# Fitting an antibody Fv to a bacterial sugar epimerase

This site on bacterial dTDP-4-dehydrorhamnose 3,5-epimerase poses a problem of mixed chemistry. Its strands present hydrophobic side chains and an arginine, while neighbouring loops carry several acidic groups. A binder has to cover this uneven surface while compensating any polar groups it takes out of water.

Target sequence: MIKGVMLTPLSIVPVPEGDVLHAIRADSPGFRDFGEAYFSTVGHGRVKAWKRHRRMTLNIVVPVGEILFAIHDDREGSVSRGQTQSVILSRDNYRRLTVAPGLWMGFQGLEEGLNLLLNVADLMHDPAEADRLAPEAIAFDWETT

Starting Fv: VH: QVQLQESGPGLVKPSETLSLTCTVSGFSVGDYANHWVRQAPGKGLEWLGVINSRGKTQYNTPFTSRLTISVDTSKNQFSLKLSSVTAADTAVYYCARQDLPSGLHWGQGTLVTVSS VL: EIVLTQSPDFQSVTPKEKVTITCRASQSVDIFLHWYQQKPDQSPKLLIKHADTLESGIPSRFSGSGSGTDFTLTINSLEAEDAATYYCQQNVSARLTFGQGTKLEIK

Co-folded model of the target and the binder:
């Protein structure tokens, strides 16, 4: 397990009119503060990688579809330096993914229909606080579709 | 209240197909991952497979050629078919709903005996 | 495949004793390891979820610990009703696996 990556099991509450999918509370593990929240989508087989936030903590849920996340740790002095881990999130694996600052993250849509994530970040968007690498710059075996 | 109940024949002849249905209530079968698990007499729990909320299945490796799990959302049921059974398939069969925060919610279980 | 290996397979125990059951995973399961109790002719009953969280309605003499590959279920003052078979189970993904079980009997 990479230091700074956490998975928190989430509830889906059955309701006849439509289930309630929990996301995050102010007292939740991995919550630090509220800066912004946004939805992002990713098409079937499509990959968005690699992005590293210098200061932002991410709290991500996938309420619709299925998304593979890959996290890579190249932080100097980290006990998990050089590790890459992955997790597939969906309604059937309904856990919130918390990603600490300094970690590289990419993700791939696995569902043929809509793949939707919600990110609840502790900071507002700042273009100067994120770094990018091309998908091939960090070795990872994305799913073939 | 979440409930799952297995039903089907208690006796199946060797080489035939074992067919079970799980009827669920308190939730919509198509909204959750639902599992089949079995337990041979005096033995441990053995996972057979899952059908998820998108209708996709995964099967335990020894069963991939013999097992079919399916769902009928109109009846709020999911089903198991295990072909070419032998005496080794005699077991109590459980259906279960996966709820990640609170674990598996199990049915009562039904004994299926494979005998001539 | 993630293989879960429990220890011991069987144990004869005296009431009021402390009992410890271990579960070792062949690869990391993080905290996604759960403990079930099963009495004869009954469905498995959840005791401990996510390695260390006691399920509602379960007596406080039960506790769990561990993360990664090594996990422990502890019964701190065994009662006669605790004679049962105990299973660990992982759900890191949709593919579930169970330990082989640990049967506790009263001396």
């Amino acid at each position: 397990m990479i230091k700074g990556v956490m998975l928190t099991p989430l509830s889906i509450v059955p309701v006849p009119e439509g289930d309630v999918l929990h996301a995050i509370r102010a007292d939740s593990p991995g919550f630090r503060d509220f800066g912004e929240a946004y939805f992002s989508t990713v098409g079937h087989g499509r990959v968005k990688a690699w992005k590293r936030h210098r200061r932002m903590t991410l709290n991500i849920v996938v309420p619709v579809g299925e998304i593979l996340f890959a996290i890579h740790d190249d932080r100097e002095g980290s006990v998990s330096r050089g590790q890459t881990q992955s997790v597939i999130l969906s309604r059937d694996n309904y856990r919130r993914l918390t990603v600490a600052p300094g970690l590289w993250m990419g993700f791939q849509g696995l569902e043929e229909g809509l793949n939707l994530l919600l990110n609840v970040a502790d900071l507002m968007h700042d273009p100067a606080e994120a770094d990018r690498l091309a998908p091939e710059a960090i070795a990872f075996d994305w799913e073939t579709t | 209240q979440v409930q799952l109940q297995e039903s089907g024949p208690g006796l199946v002849k060797p080489s035939e197909t074992l067919s079970l249905t799980c009827t669920v209530s308190g939730f919509s079968v198509g909204d959750y991952a639902n599992h089949w698990v079995r337990q041979a007499p005096g033995k441990g729990l053995e996972w057979l497979g899952v059908i998820n909320s998108r209708g996709k299945t995964q099967y335990n490796t020894p069963f991939t050629s013999r097992l079919t799990i399916s769902v009928d959302t109109s009846k709020n049921q999911f089903s198991l078919k295990l072909s070419s059974v032998t005496a080794a398939d005699t077991a109590v069969y459980y259906c279960a709903r996966q709820d990640l925060p609170s674990g598996l919610h199990w049915g009562q279980g039904t004994l299926v005996t494979v005998s001539s | 495949e993630i293989v879960l290996t429990q220890s011991p397979d069987f144990q004869s125990v005296t009431p009021k004793e402390k009992v410890t059951i271990t579960c070792r995973a062949s690869q990391s399961v993080d905290i996604f390891l759960h403990w079930y109790q099963q009495k004869p002719d009954q469905s498995p009953k959840l005791l401990i979820k996510h390695a260390d969280t006691l399920e509602s309605g379960i007596p406080s003499r039960f506790s769990g610990s561990g993360s990664g590959t090594d996990f422990t279920l502890t019964i701190n003052s065994l009662e006669a009703e605790d004679a049962a078979t105990y299973y660990c189970q992982q759900n890191v993904s949709a593919r579930l696996t169970f330990g082989q079980g640990t049967k506790l009997e009263i001396k």

HC and LC mark the antibody's heavy and light chains, numbered sequentially rather than by an antibody scheme. All structures and binding effects here come from a prediction model's assessment of the interface, not from measurement. Each step is compared with the parent sequence, the best design up to that point.

Step 1. What does HC Leu100Gly do in CDR-H3? Prediction: it outperforms the parent sequence in silico by a wide margin. Leucine rests against target Asn93, Tyr94 and Arg95, whereas glycine only grazes target Asp92 and Asn93. Although a few other contacts are lost, HC Pro101 now reaches target Asn93 and Arg95, and HC Gln98 hydrogen-bonds to the backbone of target Asp92. Removing the side chain probably lets the loop settle more closely. The change is kept.

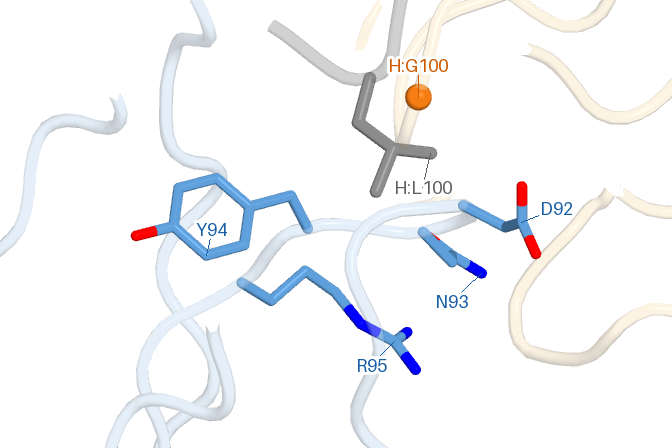
HC Leu100Gly beside target Asp92, Asn93, Tyr94 and Arg95, with the old residue in gray, the new in orange and the target in blue. Here and below, any dashes link polar atoms that lie close in one sampled model; the text goes by what most predictions agree on, which may be fewer bonds.

Step 2. How does LC Val92Tyr fare in CDR-L3? Prediction: it is expected to boost binding. Valine offers just a backbone hydrogen bond to target Arg95. Tyrosine retains it, lies against target Leu7 and Val87, and hydrogen-bonds to the backbone of target Ser86. The ring seems to reach strand residues that valine is too short to cover. It joins the parent sequence.

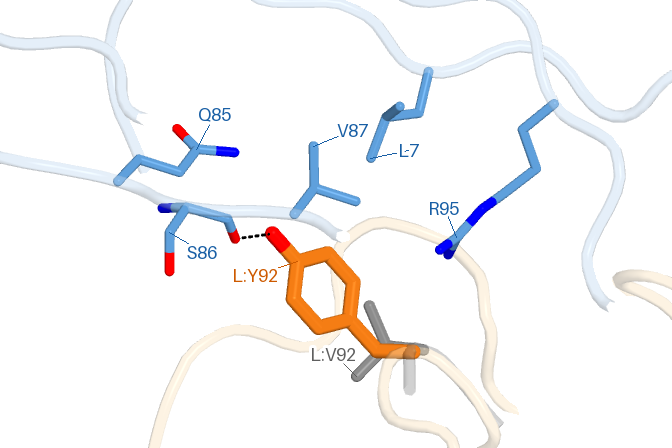
LC Val92Tyr with target Leu7, Ser86, Val87 and Arg95.

Step 3. What about HC Gln58Tyr in CDR-H2? Prediction: this variant is inferior by the score. Glutamine has no consistent partner, while tyrosine touches and hydrogen-bonds to target Glu66. Meanwhile HC Arg54 loses its packing and salt bridge with that glutamate, so the two large side chains may get in each other's way. The parent sequence stands.

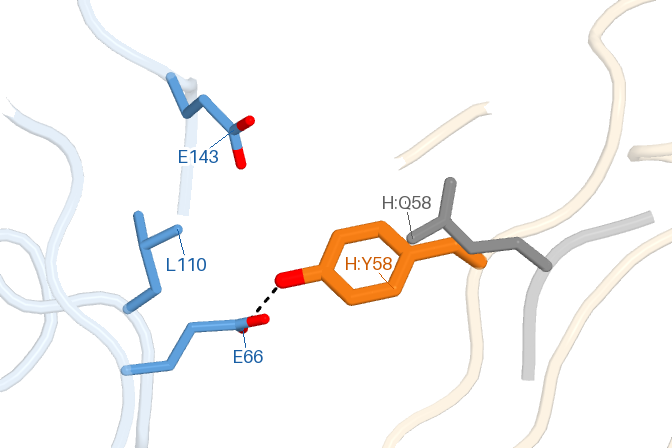
HC Gln58Tyr near target Glu66, Leu110 and Glu143.

Step 4. What follows from HC Asn52Arg/Ser53Leu/Pro101Asp with LC Asp30Leu? Prediction: the set is severely damaging in silico and is dropped. In the parent sequence, HC Ser53 hydrogen-bonds to target Asp92, HC Asn52 brushes the same residue, HC Pro101 nestles against target Pro9 and Asn93 through Arg95, and LC Asp30 in CDR-L1 meets target Met1. The variant cannot be placed reliably, so its contacts are unknown and no single change can be blamed.

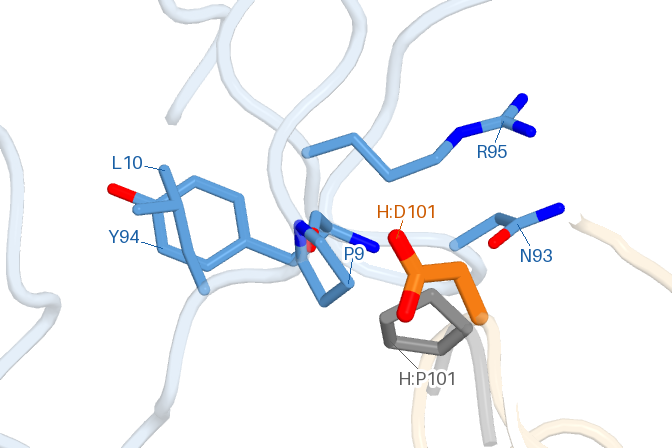
HC Pro101Asp, with the variant laid onto the earlier pose, near target Pro9, Asn93, Tyr94 and Arg95.

Step 5. How does HC Arg54Ser/Gly100Leu/Pro101Arg with LC Glu55Leu compare? Prediction: it underperforms in silico. The Fv adopts a different pose. CDR-H3 leaves the region around target Asn93, with HC Leu100 and Arg101 both meeting target Leu110 and the arginine hydrogen-bonding to target Gln108 and the Asp141 backbone. HC position 54 loses its salt bridges, and LC position 55 makes no stable contact either way. The new arrangement appears to be a poorer fit, and none of it is kept.

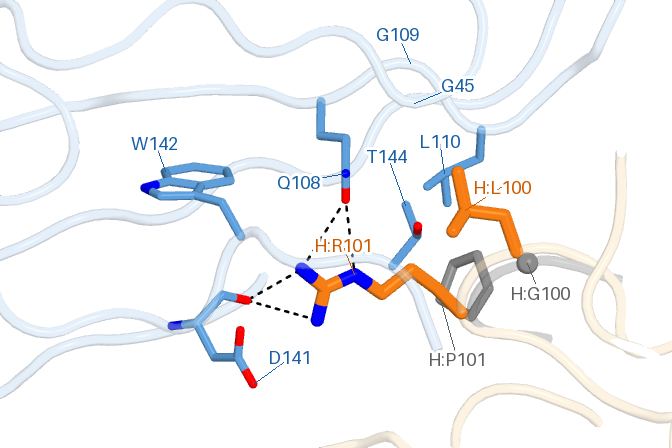
HC Gly100Leu/Pro101Arg, with the old binder laid onto the new pose, near target Gln108, Leu110, Asp141 and Thr144.

Step 6. What is the effect of HC Asn52Tyr in CDR-H2? Prediction: modelled binding is sharply diminished. Tyrosine presses against target Asp92, which asparagine only skims, but HC Arg54 stops packing against target Glu66 and HC Pro101 loses target Asn93. The bulky ring may disturb how both loops sit, although these modest contact differences do not fully explain so large a drop. Asparagine stays.

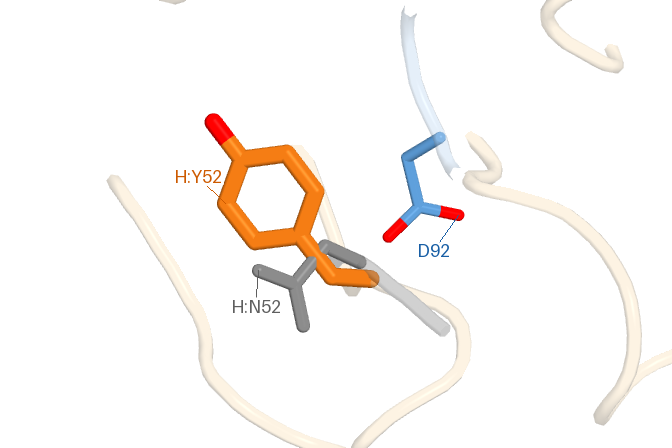
HC Asn52Tyr next to target Asp92.

Step 7. Where does HC Asn52Gln/Gly100Leu/Pro101Arg with LC Tyr92Lys land? Prediction: it is far inferior by the score. The pose shifts again. HC Arg101 forms salt bridges with target Asp141 and Glu143, HC Leu100 meets target Gly45 and Leu110, and HC Gln52 just reaches target Glu143. LC Lys92 holds none of the tyrosine's contacts. New charge pairs apparently cannot replace the original fit, though the individual changes cannot be separated. The set is discarded.

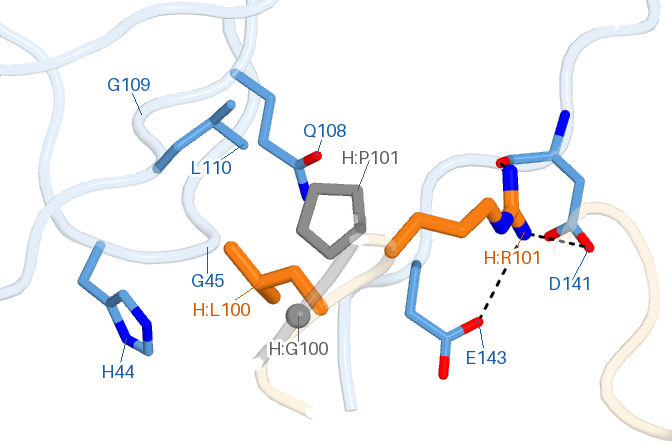
HC Gly100Leu/Pro101Arg, with the old binder laid onto the new pose, near target Gly45, Leu110, Asp141 and Glu143.

Step 8. What happens with HC Pro101Phe alone? Prediction: the change is computed to be highly damaging. Proline fits against target Pro9, Asn93, Tyr94 and Arg95, while the phenylalanine variant has no dependable docked structure. Proline is compact and restricts the backbone, and either property could matter here. It remains in place.

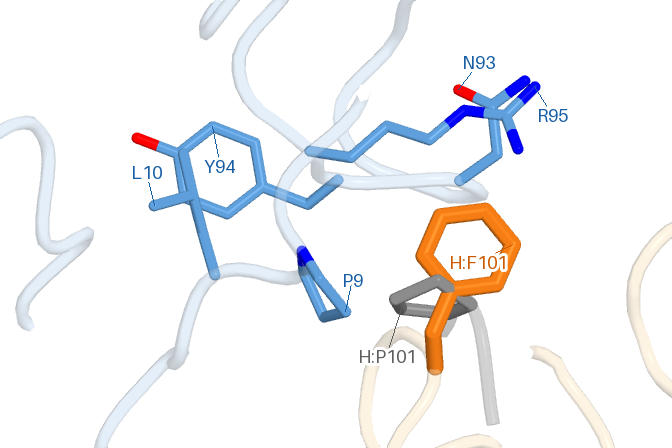
HC Pro101Phe with target Pro9, Asn93, Tyr94 and Arg95.

Step 9. And HC Pro101Trp? Prediction: it underperforms heavily in silico and is set aside. Again the model finds no trustworthy pose to compare with proline's contacts. Together, the two aromatic variants suggest that extra hydrophobic area is no substitute for proline's shape.

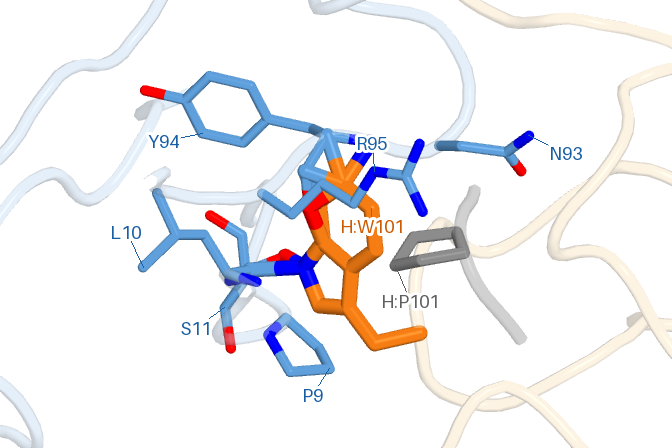
HC Pro101Trp with target Pro9, Leu10, Ser11 and Asn93 through Arg95.

Step 10. What does LC Tyr92Gln bring? Prediction: it is expected to diminish binding. Glutamine hydrogen-bonds to target Arg95 through its side chain, but gives up the backbone bond to that residue, the bond to target Ser86 and the contact with target Leu7 and Val87. A flexible amide probably suits this partly hydrophobic patch less well than a ring. Tyrosine is retained.

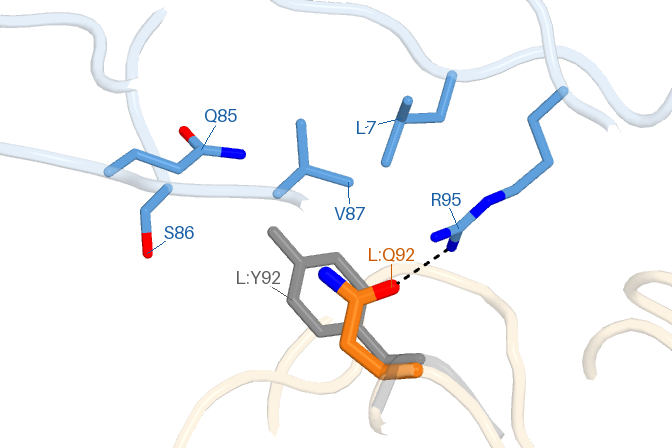
LC Tyr92Gln beside target Leu7, Ser86, Val87 and Arg95.

Step 11. How does the interface respond to HC Arg54His? Prediction: the change is tolerated in silico, with about the same result. Arginine forms salt bridges with target Glu66, Asp92 and Glu111, whereas histidine simply leans on Glu111. Those bridges may be worth little overall, perhaps because ordering and desolvating a long charged side chain has a cost. The parent sequence is unchanged.

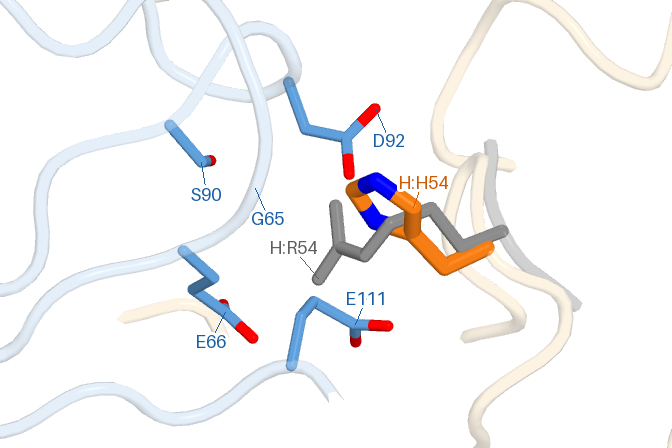
HC Arg54His among target Glu66, Asp92 and Glu111.

Step 12. What comes of LC Tyr92Phe? Prediction: the two designs are about level by the score. Phenylalanine preserves the contact with target Leu7 and Val87 and the backbone bond to target Arg95, losing only the bond to target Ser86. The hydroxyl therefore looks dispensable, but with no gain the change is not adopted.

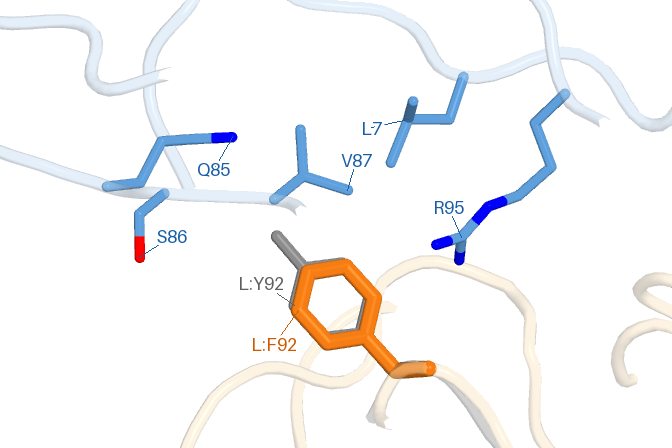
LC Tyr92Phe with target Leu7, Ser86, Val87 and Arg95.

Step 13. How about LC Tyr92His? Prediction: modelled binding is essentially unchanged. Histidine loses the contacts with target Leu7, Ser86 and Val87, but bonds to target Arg95 through both backbone and side chain. The added polar contact may offset the lost packing. Tyrosine carries forward.

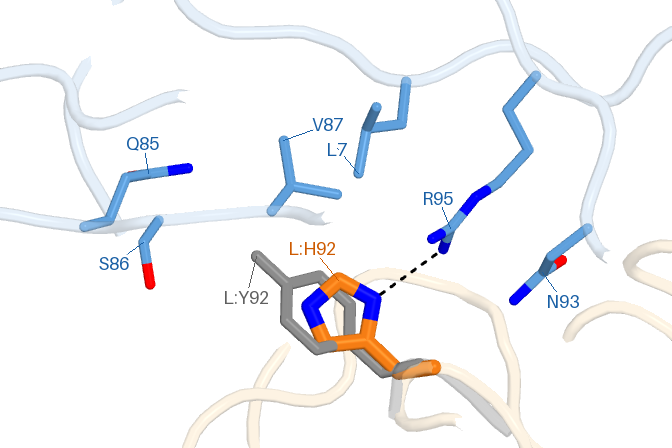
LC Tyr92His near target Leu7, Val87, Asn93 and Arg95.

Step 14. What results from HC Arg54Ser/Gln58Tyr/Ser102Gly with LC Ala94Pro? Prediction: the combination is superior by the score and is kept. HC Ser54 trades arginine's salt bridges for a hydrogen bond to target Glu111. Two previously idle positions engage, with HC Tyr58 touching and hydrogen-bonding to target Glu66 and LC Pro94 resting on target Ile88. HC position 102 still has no regular partner. LC Tyr92 gains packing against target Ser86, while HC Pro101 loses target Asn93. Since HC Gln58Tyr alone underperforms, the smaller residue at HC 54 may make room for it, but no variant isolates the source of the gain.

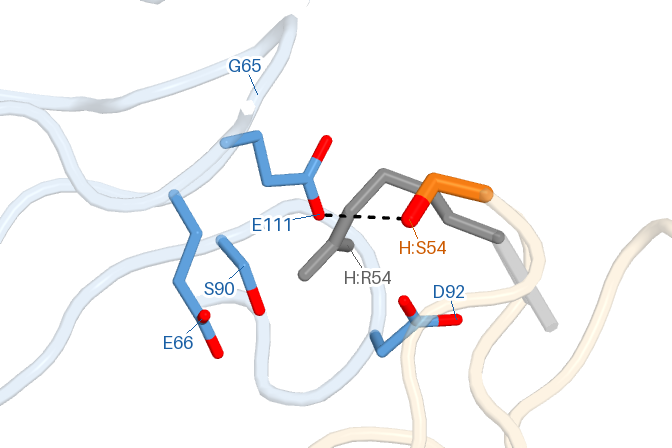
HC Arg54Ser among target Glu66, Asp92 and Glu111.

The best design in the series carries HC Arg54Ser/Gln58Tyr/Leu100Gly/Ser102Gly and LC Val92Tyr/Ala94Pro. It far outperforms the start in silico, and its interface is modelled with confidence.

Final Fv: VH: QVQLQESGPGLVKPSETLSLTCTVSGFSVGDYANHWVRQAPGKGLEWLGVINSSGKTYYNTPFTSRLTISVDTSKNQFSLKLSSVTAADTAVYYCARQDGPGGLHWGQGTLVTVSS VL: EIVLTQSPDFQSVTPKEKVTITCRASQSVDIFLHWYQQKPDQSPKLLIKHADTLESGIPSRFSGSGSGTDFTLTINSLEAEDAATYYCQQNYSPRLTFGQGTKLEIK

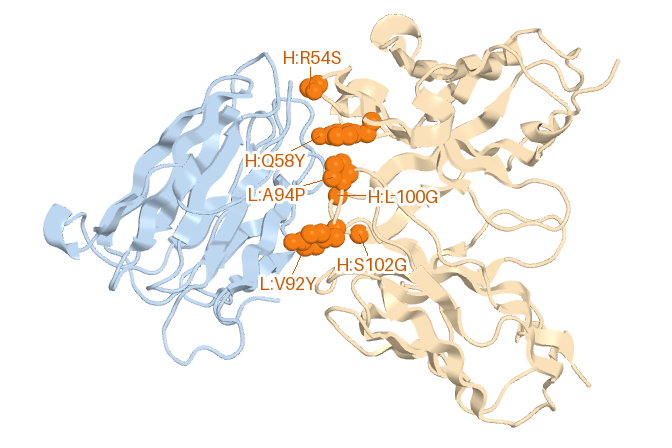
The final complex, with the target in pale blue, the binder in pale orange and side chains that differ from the start as orange spheres.

For this target, the predictions favor a compact CDR-H3, with glycine at HC 100 and proline at HC 101 against target Pro9 and Arg95. Target Asp92 is held by hydrogen bonds from HC Ser53, HC Gln98 and the HC Ala33 backbone, with a modest asparagine at HC 52 alongside. Over the strands, LC Phe32 covers target Leu7, Pro9 and Arg95, and LC 92 does best with a ring, whether tyrosine, phenylalanine or histidine.

At the acidic edge, arginine at HC 54 appears optional. The favored combination places HC Ser54 at target Glu111, HC Lys56 and Tyr58 at target Glu66, and LC Pro94 on the hydrophobic target Ile88. The predictions argue against leucine at HC 100, large aromatics at HC 101, tyrosine at HC 52, valine or glutamine at LC 92, and tyrosine at HC 58 as a lone change.